Client: The target is cytochrome c from Oceanospirillaceae: MEKFIKAALCATVLATTVSPVMAEDFPFEDQIEGRQGYFQMVKFNMGVLGAMAKGERDYDAKLAQAIADNLKNAALMDNALMWPKGSDMDAEGLSGKTKAKAAIWQEGSDIGEKHENWVAAVNTMAENAGQGVDALRGAIGPLGKSCKACHKEYKAK

The starting nanobody, numbered sequentially along its chain, is: QVQLVQSGGGLVQAGGSLRLSCAASVRILSLNTMGWYRQAPGKQRELVADIDPYGITDYADSGKGRFTISRDNAKNTVYLQMNRLKPEDTAVYYCHARKLFRPEDGAWGQGTQVTVSS

This is the structural model for those sequences.
Amino acid sequence: MEKFIKAALCATVLATTVSPVMAEDFPFEDQIEGRQGYFQMVKFNMGVLGAMAKGERDYDAKLAQAIADNLKNAALMDNALMWPKGSDMDAEGLSGKTKAKAAIWQEGSDIGEKHENWVAAVNTMAENAGQGVDALRGAIGPLGKSCKACHKEYKAK
Amino acid sequence: QVQLVQSGGGLVQAGGSLRLSCAASVRILSLNTMGWYRQAPGKQRELVADIDPYGITDYADSGKGRFTISRDNAKNTVYLQMNRLKPEDTAVYYCHARKLFRPEDGAWGQGTQVTVSS
């Protein structure tokens, strides 16, 4: 599955930058890092909209629209391969490596419905973000609430 | 919507074997899990076994060591090999496909009866 090239590849420094020692791997490292990076990208874009909504950054309609479109594109991503069975925080070798709760994979999980609620809130933001700061402010609350609803149940503190 | 078509099942004597099959209308590698649940009369539907795109399996204790789940990606089919069957394995067996973040891409099969006579 994972091939362990741990050092960042420096494109301009050839064989002198090969990883000298394979770092200790943990199960599903590529998948876990992939989904964590996905959520960091989402968090960054949410933060730009939040800063405009709070007046911490000047509102810019074109920027707000572009950021909302980034969130729409993120919502369209098929993430299934980043969520293998047994990649939860309680799995052997994964303590401290992920905050994903085992409940995500268990029977009765409603993570899919919570994700669809987030997608709906993202679509509403994309309809409103470029229409003025008041429109952006009206959409940011429901969007933030949809994120918290999933995290409260499926992400460790 | 994913469609799941089951085959196999039937009546077998205790100690016997059966193989269940479930063919999907989509590539099974695009799903988070495919597998089998069962429901005996008067009981709740319970997991039997499932498998993910990386080949990672989960087995309920009731069938562990006797049941093997496998897949054939080219045929978009998962199989449940059930050995050393016991009367308590009698149930309707349902194939299930799950996609964590797109639940509309999940599905249940039509069900197949497995009856184990003593």
């Amino acid at each position: 599955m994972e091939k362990f090239i741990k050092a960042a590849l420096c494109a301009t420094v050839l064989a002198t930058t090969v990883s000298p020692v394979m770092a200790e791997d943990f199960p599903f490292e590529d998948q876990i890092e992939g989904r964590q990076g996905y959520f960091q990208m989402v968090k960054f874009n949410m933060g730009v909209l939040g800063a405009m909504a709070k007046g911490e950054r000047d509102y810019d309609a074109k920027l707000a629209q572009a950021i909302a479109d980034n969130l729409k594109n993120a919502a369209l991503m098929d993430n299934a391969l980043m969520w293998p069975k047994g990649s939860d925080m309680d799995a052997e070798g994964l303590s401290g490596k992920t905050k994903a709760k085992a409940a995500i994979w268990q029977e009765g999980s409603d993570i899919g419905e919570k994700h669809e609620n987030w997608v709906a809130a993202v679509n509403t933001m994309a309809e409103n973000a470029g229409q003025g700061v008041d429109a952006l402010r009206g959409a940011i609350g429901p969007l933030g609430k949809s994120c918290k609803a999933c995290h409260k149940e499926y992400k460790a503190k | 919507q994913v469609q799941l078509v089951q085959s196999g099942g039937g009546l077998v004597q205790a100690g016997g074997s059966l193989r269940l099959s479930c063919a999907a209308s989509v590539r099974i590698l695009s799903l988070n899990t495919m597998g089998w649940y069962r429901q005996a009369p008067g009981k709740q539907r319970e997991l039997v076994a499932d498998i993910d795109p990386y080949g990672i399996t989960d087995y309920a204790d009731s069938g562990k060591g006797r049941f093997t789940i496998s897949r054939d990606n080219a045929k978009n089919t998962v199989y449940l090999q059930m050995n050393r069957l016991k009367p308590e394995d009698t149930a309707v067996y349902y194939c299930h496909a799950r996609k964590l973040f797109r639940p509309e891409d999940g599905a249940w099969g039509q069900g197949t009866q497995v009856t184990v006579s003593s």

Consultant: All structures and outcomes here are computed predictions, not measurements.

Client: Does N32K strengthen or weaken the complex with the target?

Consultant: It is predicted to weaken it sharply. In CDR1, N32 rests against target A80 and hydrogen-bonds to its backbone. With lysine, no reliable binding pose emerges; a long, positive side chain may fit poorly here.

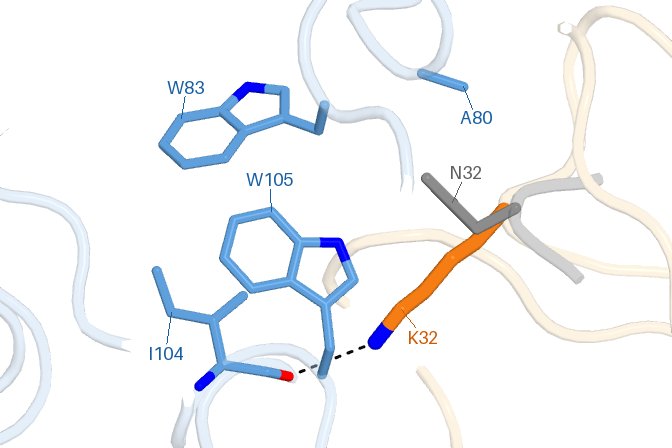
N32K near target A80 and W83, with the old side chain gray, the new one orange and target residues blue. Dashes in these pictures mark polar contacts in a single prediction; the discussion ignores those that don't recur across predictions.

Client: Could S30R with Y54I weaken the interaction?

Consultant: Yes, the predicted loss is large. S30 only grazes target A80, but Y54 in CDR2 lies against target Q31, L81 and P84, hydrogen-bonding to Q31 and the L81 backbone. Isoleucine lacks tyrosine's ring and hydroxyl, though either mutation could explain why the pose becomes uncertain.

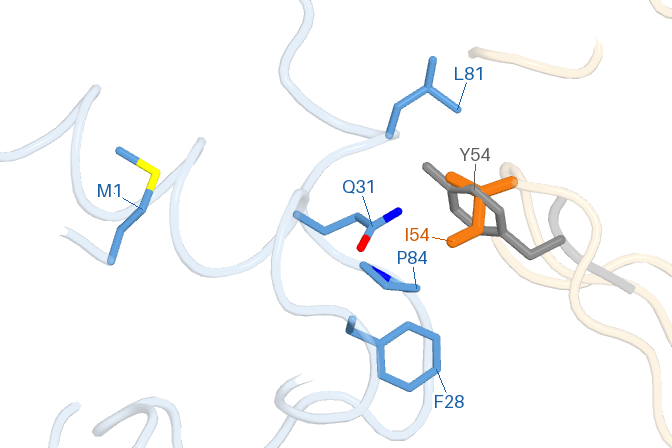
Y54I with target Q31, L81 and P84.

Client: Do Y54W and F101A together loosen or tighten the binder's grip?

Consultant: They loosen it greatly in the prediction, leaving no dependable pose. F101 in CDR3 sits against target W83, I111 and H115. Alanine removes that ring while tryptophan enlarges position 54, and their effects cannot be separated.

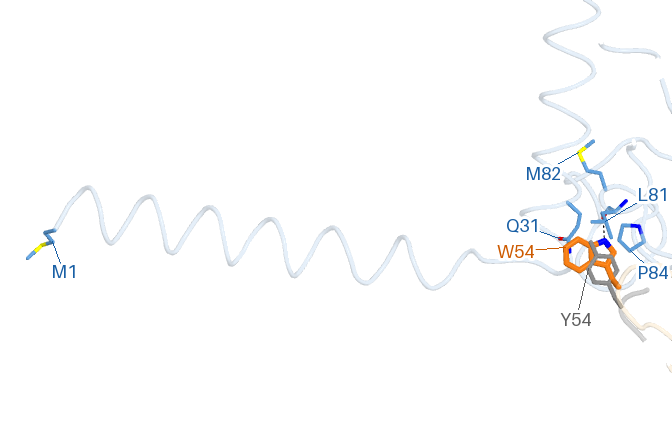
Y54W with target Q31, L81 and P84.

Client: Does D105E strengthen or weaken the complex?

Consultant: It is predicted to strengthen it, and this variant becomes the parent sequence. The mutation lengthens an acidic CDR3 side chain, but neither version keeps steady contact with the target, so contacts do not explain the gain.

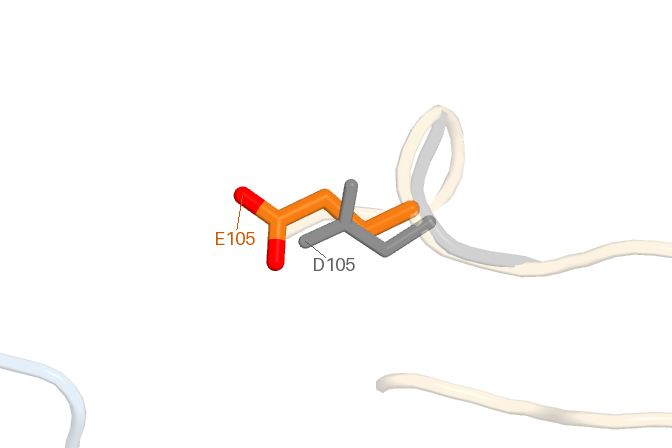
D105E, with no target residue close enough to draw.

Client: Could F101E weaken the interaction?

Consultant: Yes, it likely weakens it severely, and no convincing pose remains. Glutamate puts a charge where the ring meets target W83, I111 and H115, a patch that probably prefers a nonpolar partner.

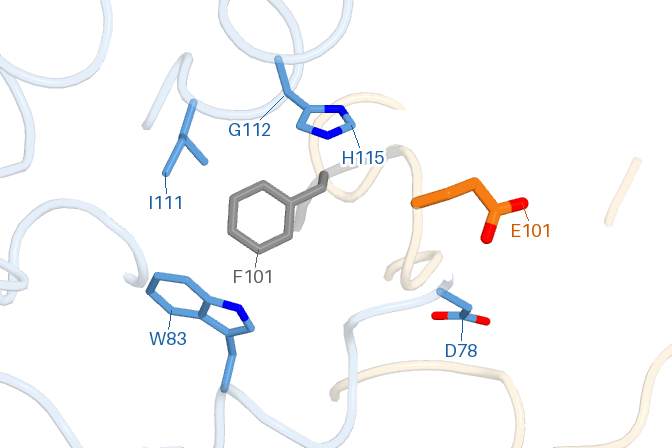
F101E laid onto the parent's pose, with target W83, I111 and H115.

Client: Does D52E loosen or tighten the grip?

Consultant: The modelled grip is far looser, with no settled pose. D52 in CDR2 touches target K85 and hydrogen-bonds to its backbone. Glutamate keeps the charge but reaches farther, which suggests that length matters here.

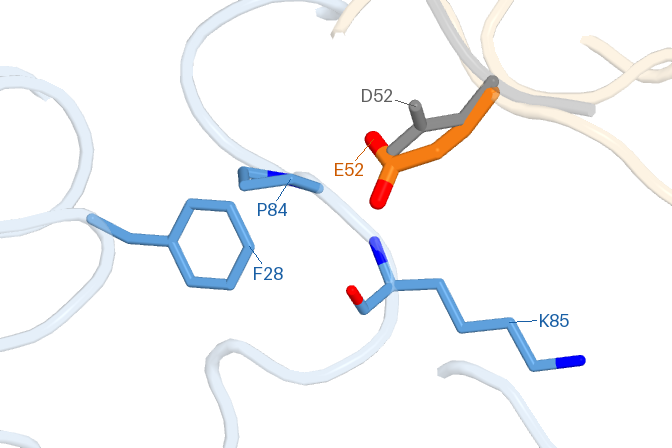
D52E with target F28, P84 and K85.

Client: Do Y54G and I56F strengthen or weaken the complex?

Consultant: They are predicted to weaken it greatly, with no trustworthy pose. Glycine strips away the tyrosine side chain, while phenylalanine adds bulk where binder I56 meets target F28. Either could be responsible.

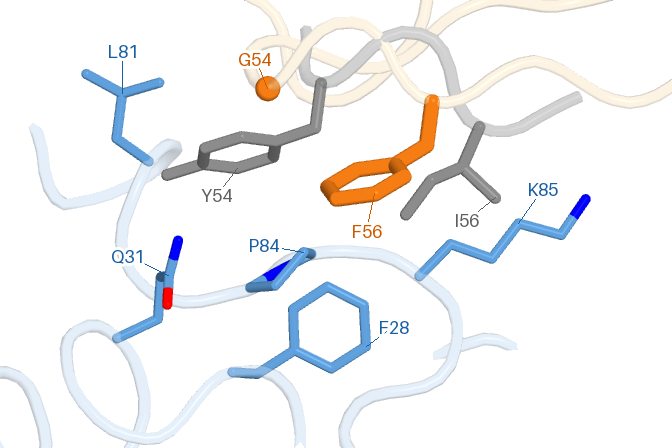
Y54G and I56F with target F28, Q31, L81 and P84.

Client: Could L100N with E104G weaken the interaction?

Consultant: Yes, the expected loss is large, and the pose is unresolved. Binder L100 nestles against target I104 and W105, nonpolar neighbors that asparagine probably suits poorly. Glycine removes binder E104's charge near target E116, but may also make CDR3 too flexible.

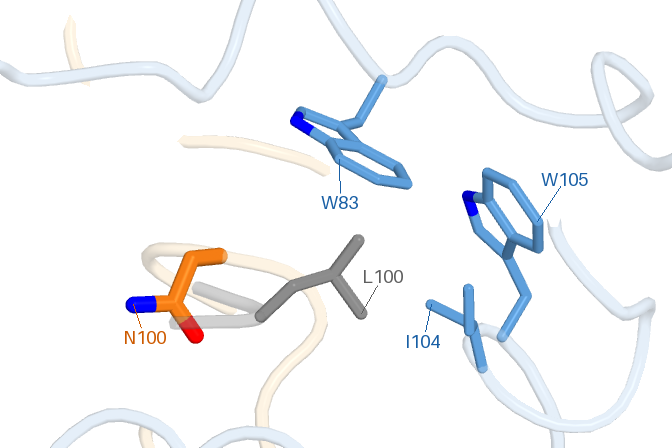
L100N laid onto the parent's pose, with target W83, I104 and W105.

Client: Do D58S and F101Y loosen or tighten the grip?

Consultant: They loosen it considerably in the prediction. In CDR2, D58's salt bridge to target K85 gives way to a hydrogen bond from serine. Binder Y101 keeps target H115 but loses W83 and I111, and binder N32 leaves target A80. New contacts from binder L31 and L100 apparently do not compensate.

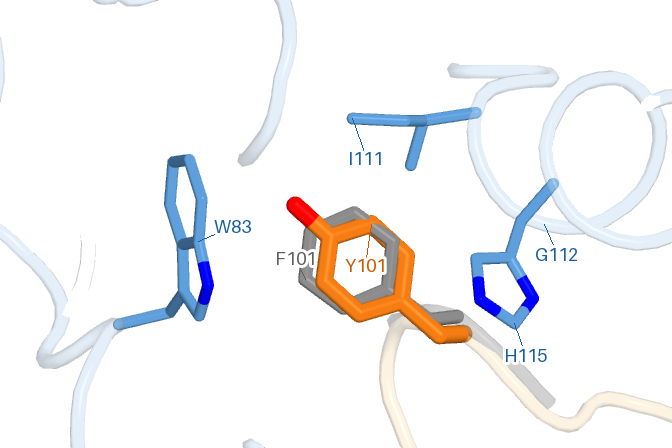
F101Y with target W83, I111 and H115.

Client: Does F101Y alone strengthen or weaken the complex?

Consultant: It is predicted to weaken it sharply, leaving no reliable pose. This step isolates the added hydroxyl, suggesting that the site by target W83 and I111 tolerates little extra size or polarity.

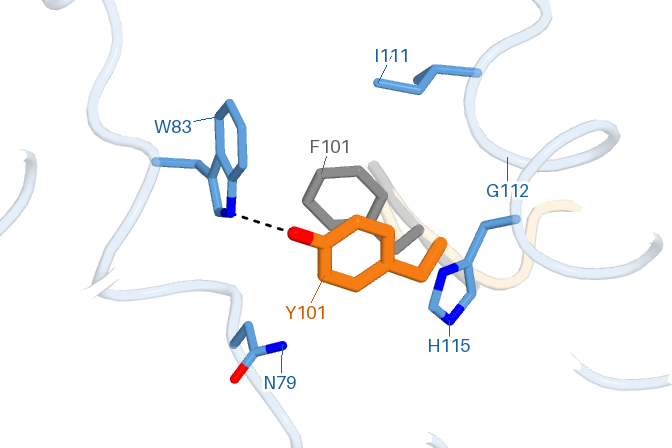
F101Y with target N79, W83, I111 and H115.

Client: Could N32D with E104S weaken the interaction?

Consultant: Unlikely; it is predicted to strengthen it, and both mutations join D105E in the parent sequence. Binder S104 hydrogen-bonds to target E116, plausibly relieving the repulsion between glutamates. Binder D32 lets go of target A80, while binder L31 gains target D78 and L81. Binder R98 loses its hydrogen bonds to the target backbone and sits near the like charge of K85. Neither mutation can take sole credit.

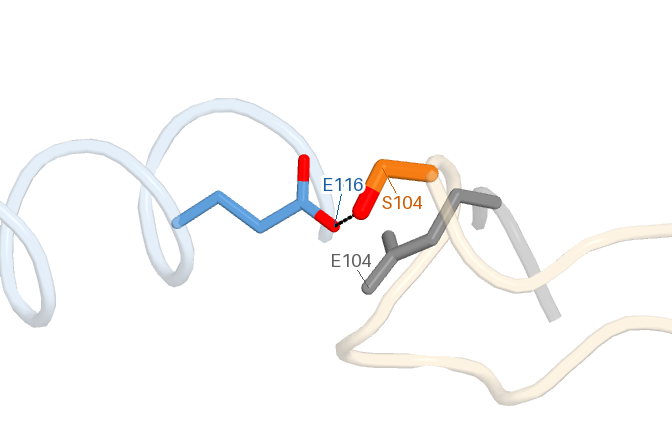
E104S with target E116.

Client: Do L31F and E105D loosen or tighten the grip?

Consultant: The computed grip is much looser. The bulkier F31 loses leucine's contacts with target D78 and L81. Binder E105 only brushes target E116 and D105 has no steady contact, but this reverses an earlier gain, so both mutations may contribute.

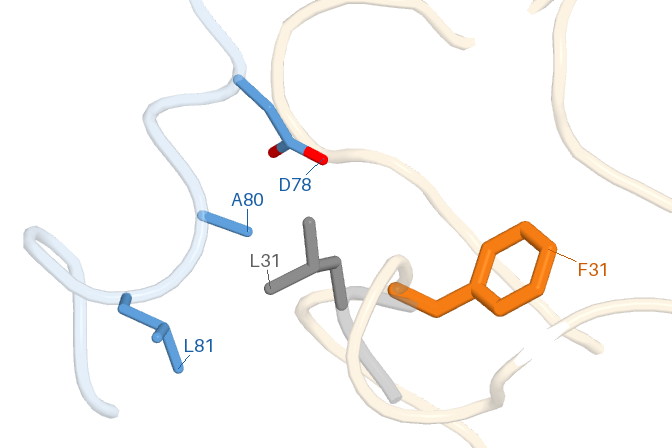
L31F with target D78, A80 and L81.

Client: Do I56T and F101Y strengthen or weaken the complex?

Consultant: They are predicted to weaken it greatly. The smaller, polar T56 keeps target K85 but loses F28. Binder Y101 hydrogen-bonds to target W83 and touches N79, yet loses I111. Binder D58's salt bridge and P53's contact with target L81 also vanish, so the new hydrogen bond seems a poor trade.

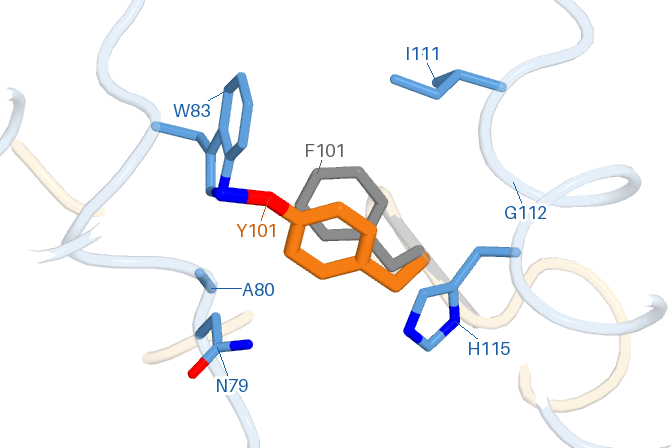
F101Y with target N79, W83, I111 and H115.

Client: Could R102K with P103L weaken the interaction?

Consultant: Yes, it likely does. In CDR3, R102 hydrogen-bonds to the backbone of target L76 and M77 and leans on D78; lysine keeps only the L76 bond. Binder L103 still touches target G112 and E113, with a backbone hydrogen bond to E116 replacing proline's packing there. Losing arginine's broad tip or proline's rigidity could explain the decline.

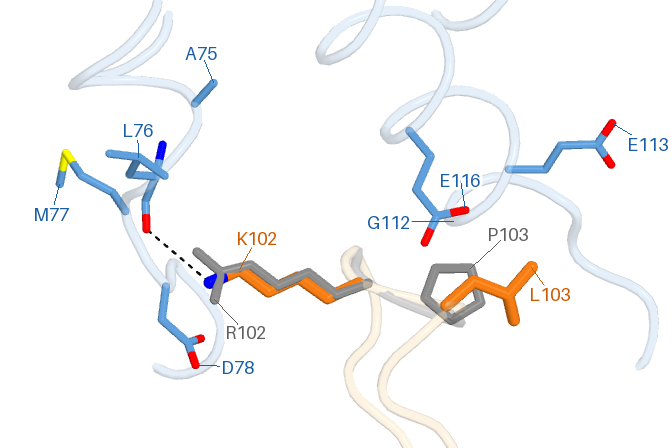
R102K and P103L with target L76, M77, D78, G112, E113 and E116.

Client: Do R102F and P103E loosen or tighten the grip?

Consultant: They loosen it drastically in the prediction, and no credible pose remains. Phenylalanine cannot supply arginine's side-chain hydrogen bonds, and glutamate probably repels target E113 and E116.

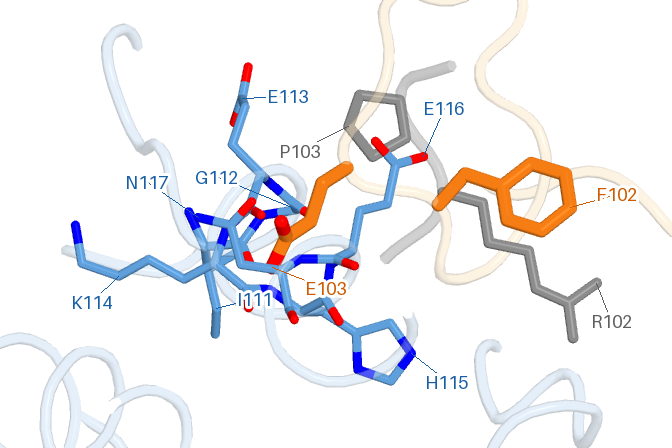
R102F and P103E laid onto the parent's pose, with target G112, E113 and E116.

Client: Which design comes out best?

Consultant: The one carrying N32D, E104S and D105E. It is predicted to bind far better than the start, with moderate confidence in its interface. Its sequence is: QVQLVQSGGGLVQAGGSLRLSCAASVRILSLDTMGWYRQAPGKQRELVADIDPYGITDYADSGKGRFTISRDNAKNTVYLQMNRLKPEDTAVYYCHARKLFRPSEGAWGQGTQVTVSS

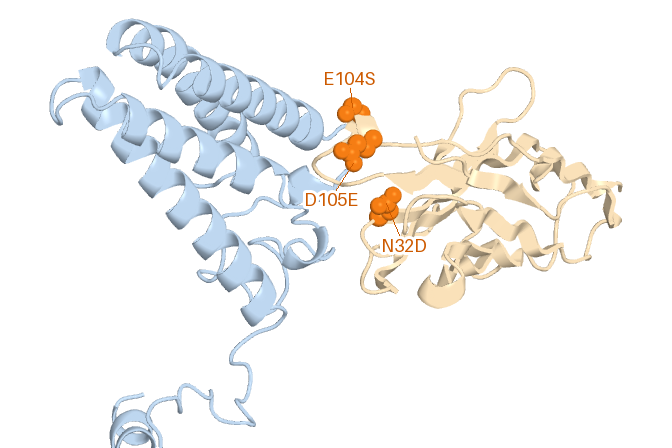
The final complex, with the target pale blue, the binder pale orange and side chains that differ from the start as orange spheres.

Client: What does this target want from a binder?

Consultant: The predictions favor CDR2 acids around target K85: D50 and D58 for salt bridges, and the short D52 for its backbone. They favor nonpolar binder residues L31 and P53 against target L81, I56 against F28, and L100 and F101 against the W83 and I111 patch, with Y54 supplying a ring and hydrogen bonds near Q31 and L81.

In CDR3, they favor positive K99 and R102 beside target D78, P103 against the helix, and a small, neutral hydrogen-bonding residue at 104 facing target E116. Glutamate at binder position 105 helps for unclear reasons.

The clearest things to avoid, each unfavorable alone, are lysine at binder position 32, glutamate at 52, and glutamate or tyrosine at 101. Replacing binder L31, Y54, I56, D58, L100, R102 or P103 also looks risky, though that evidence comes only from paired mutations.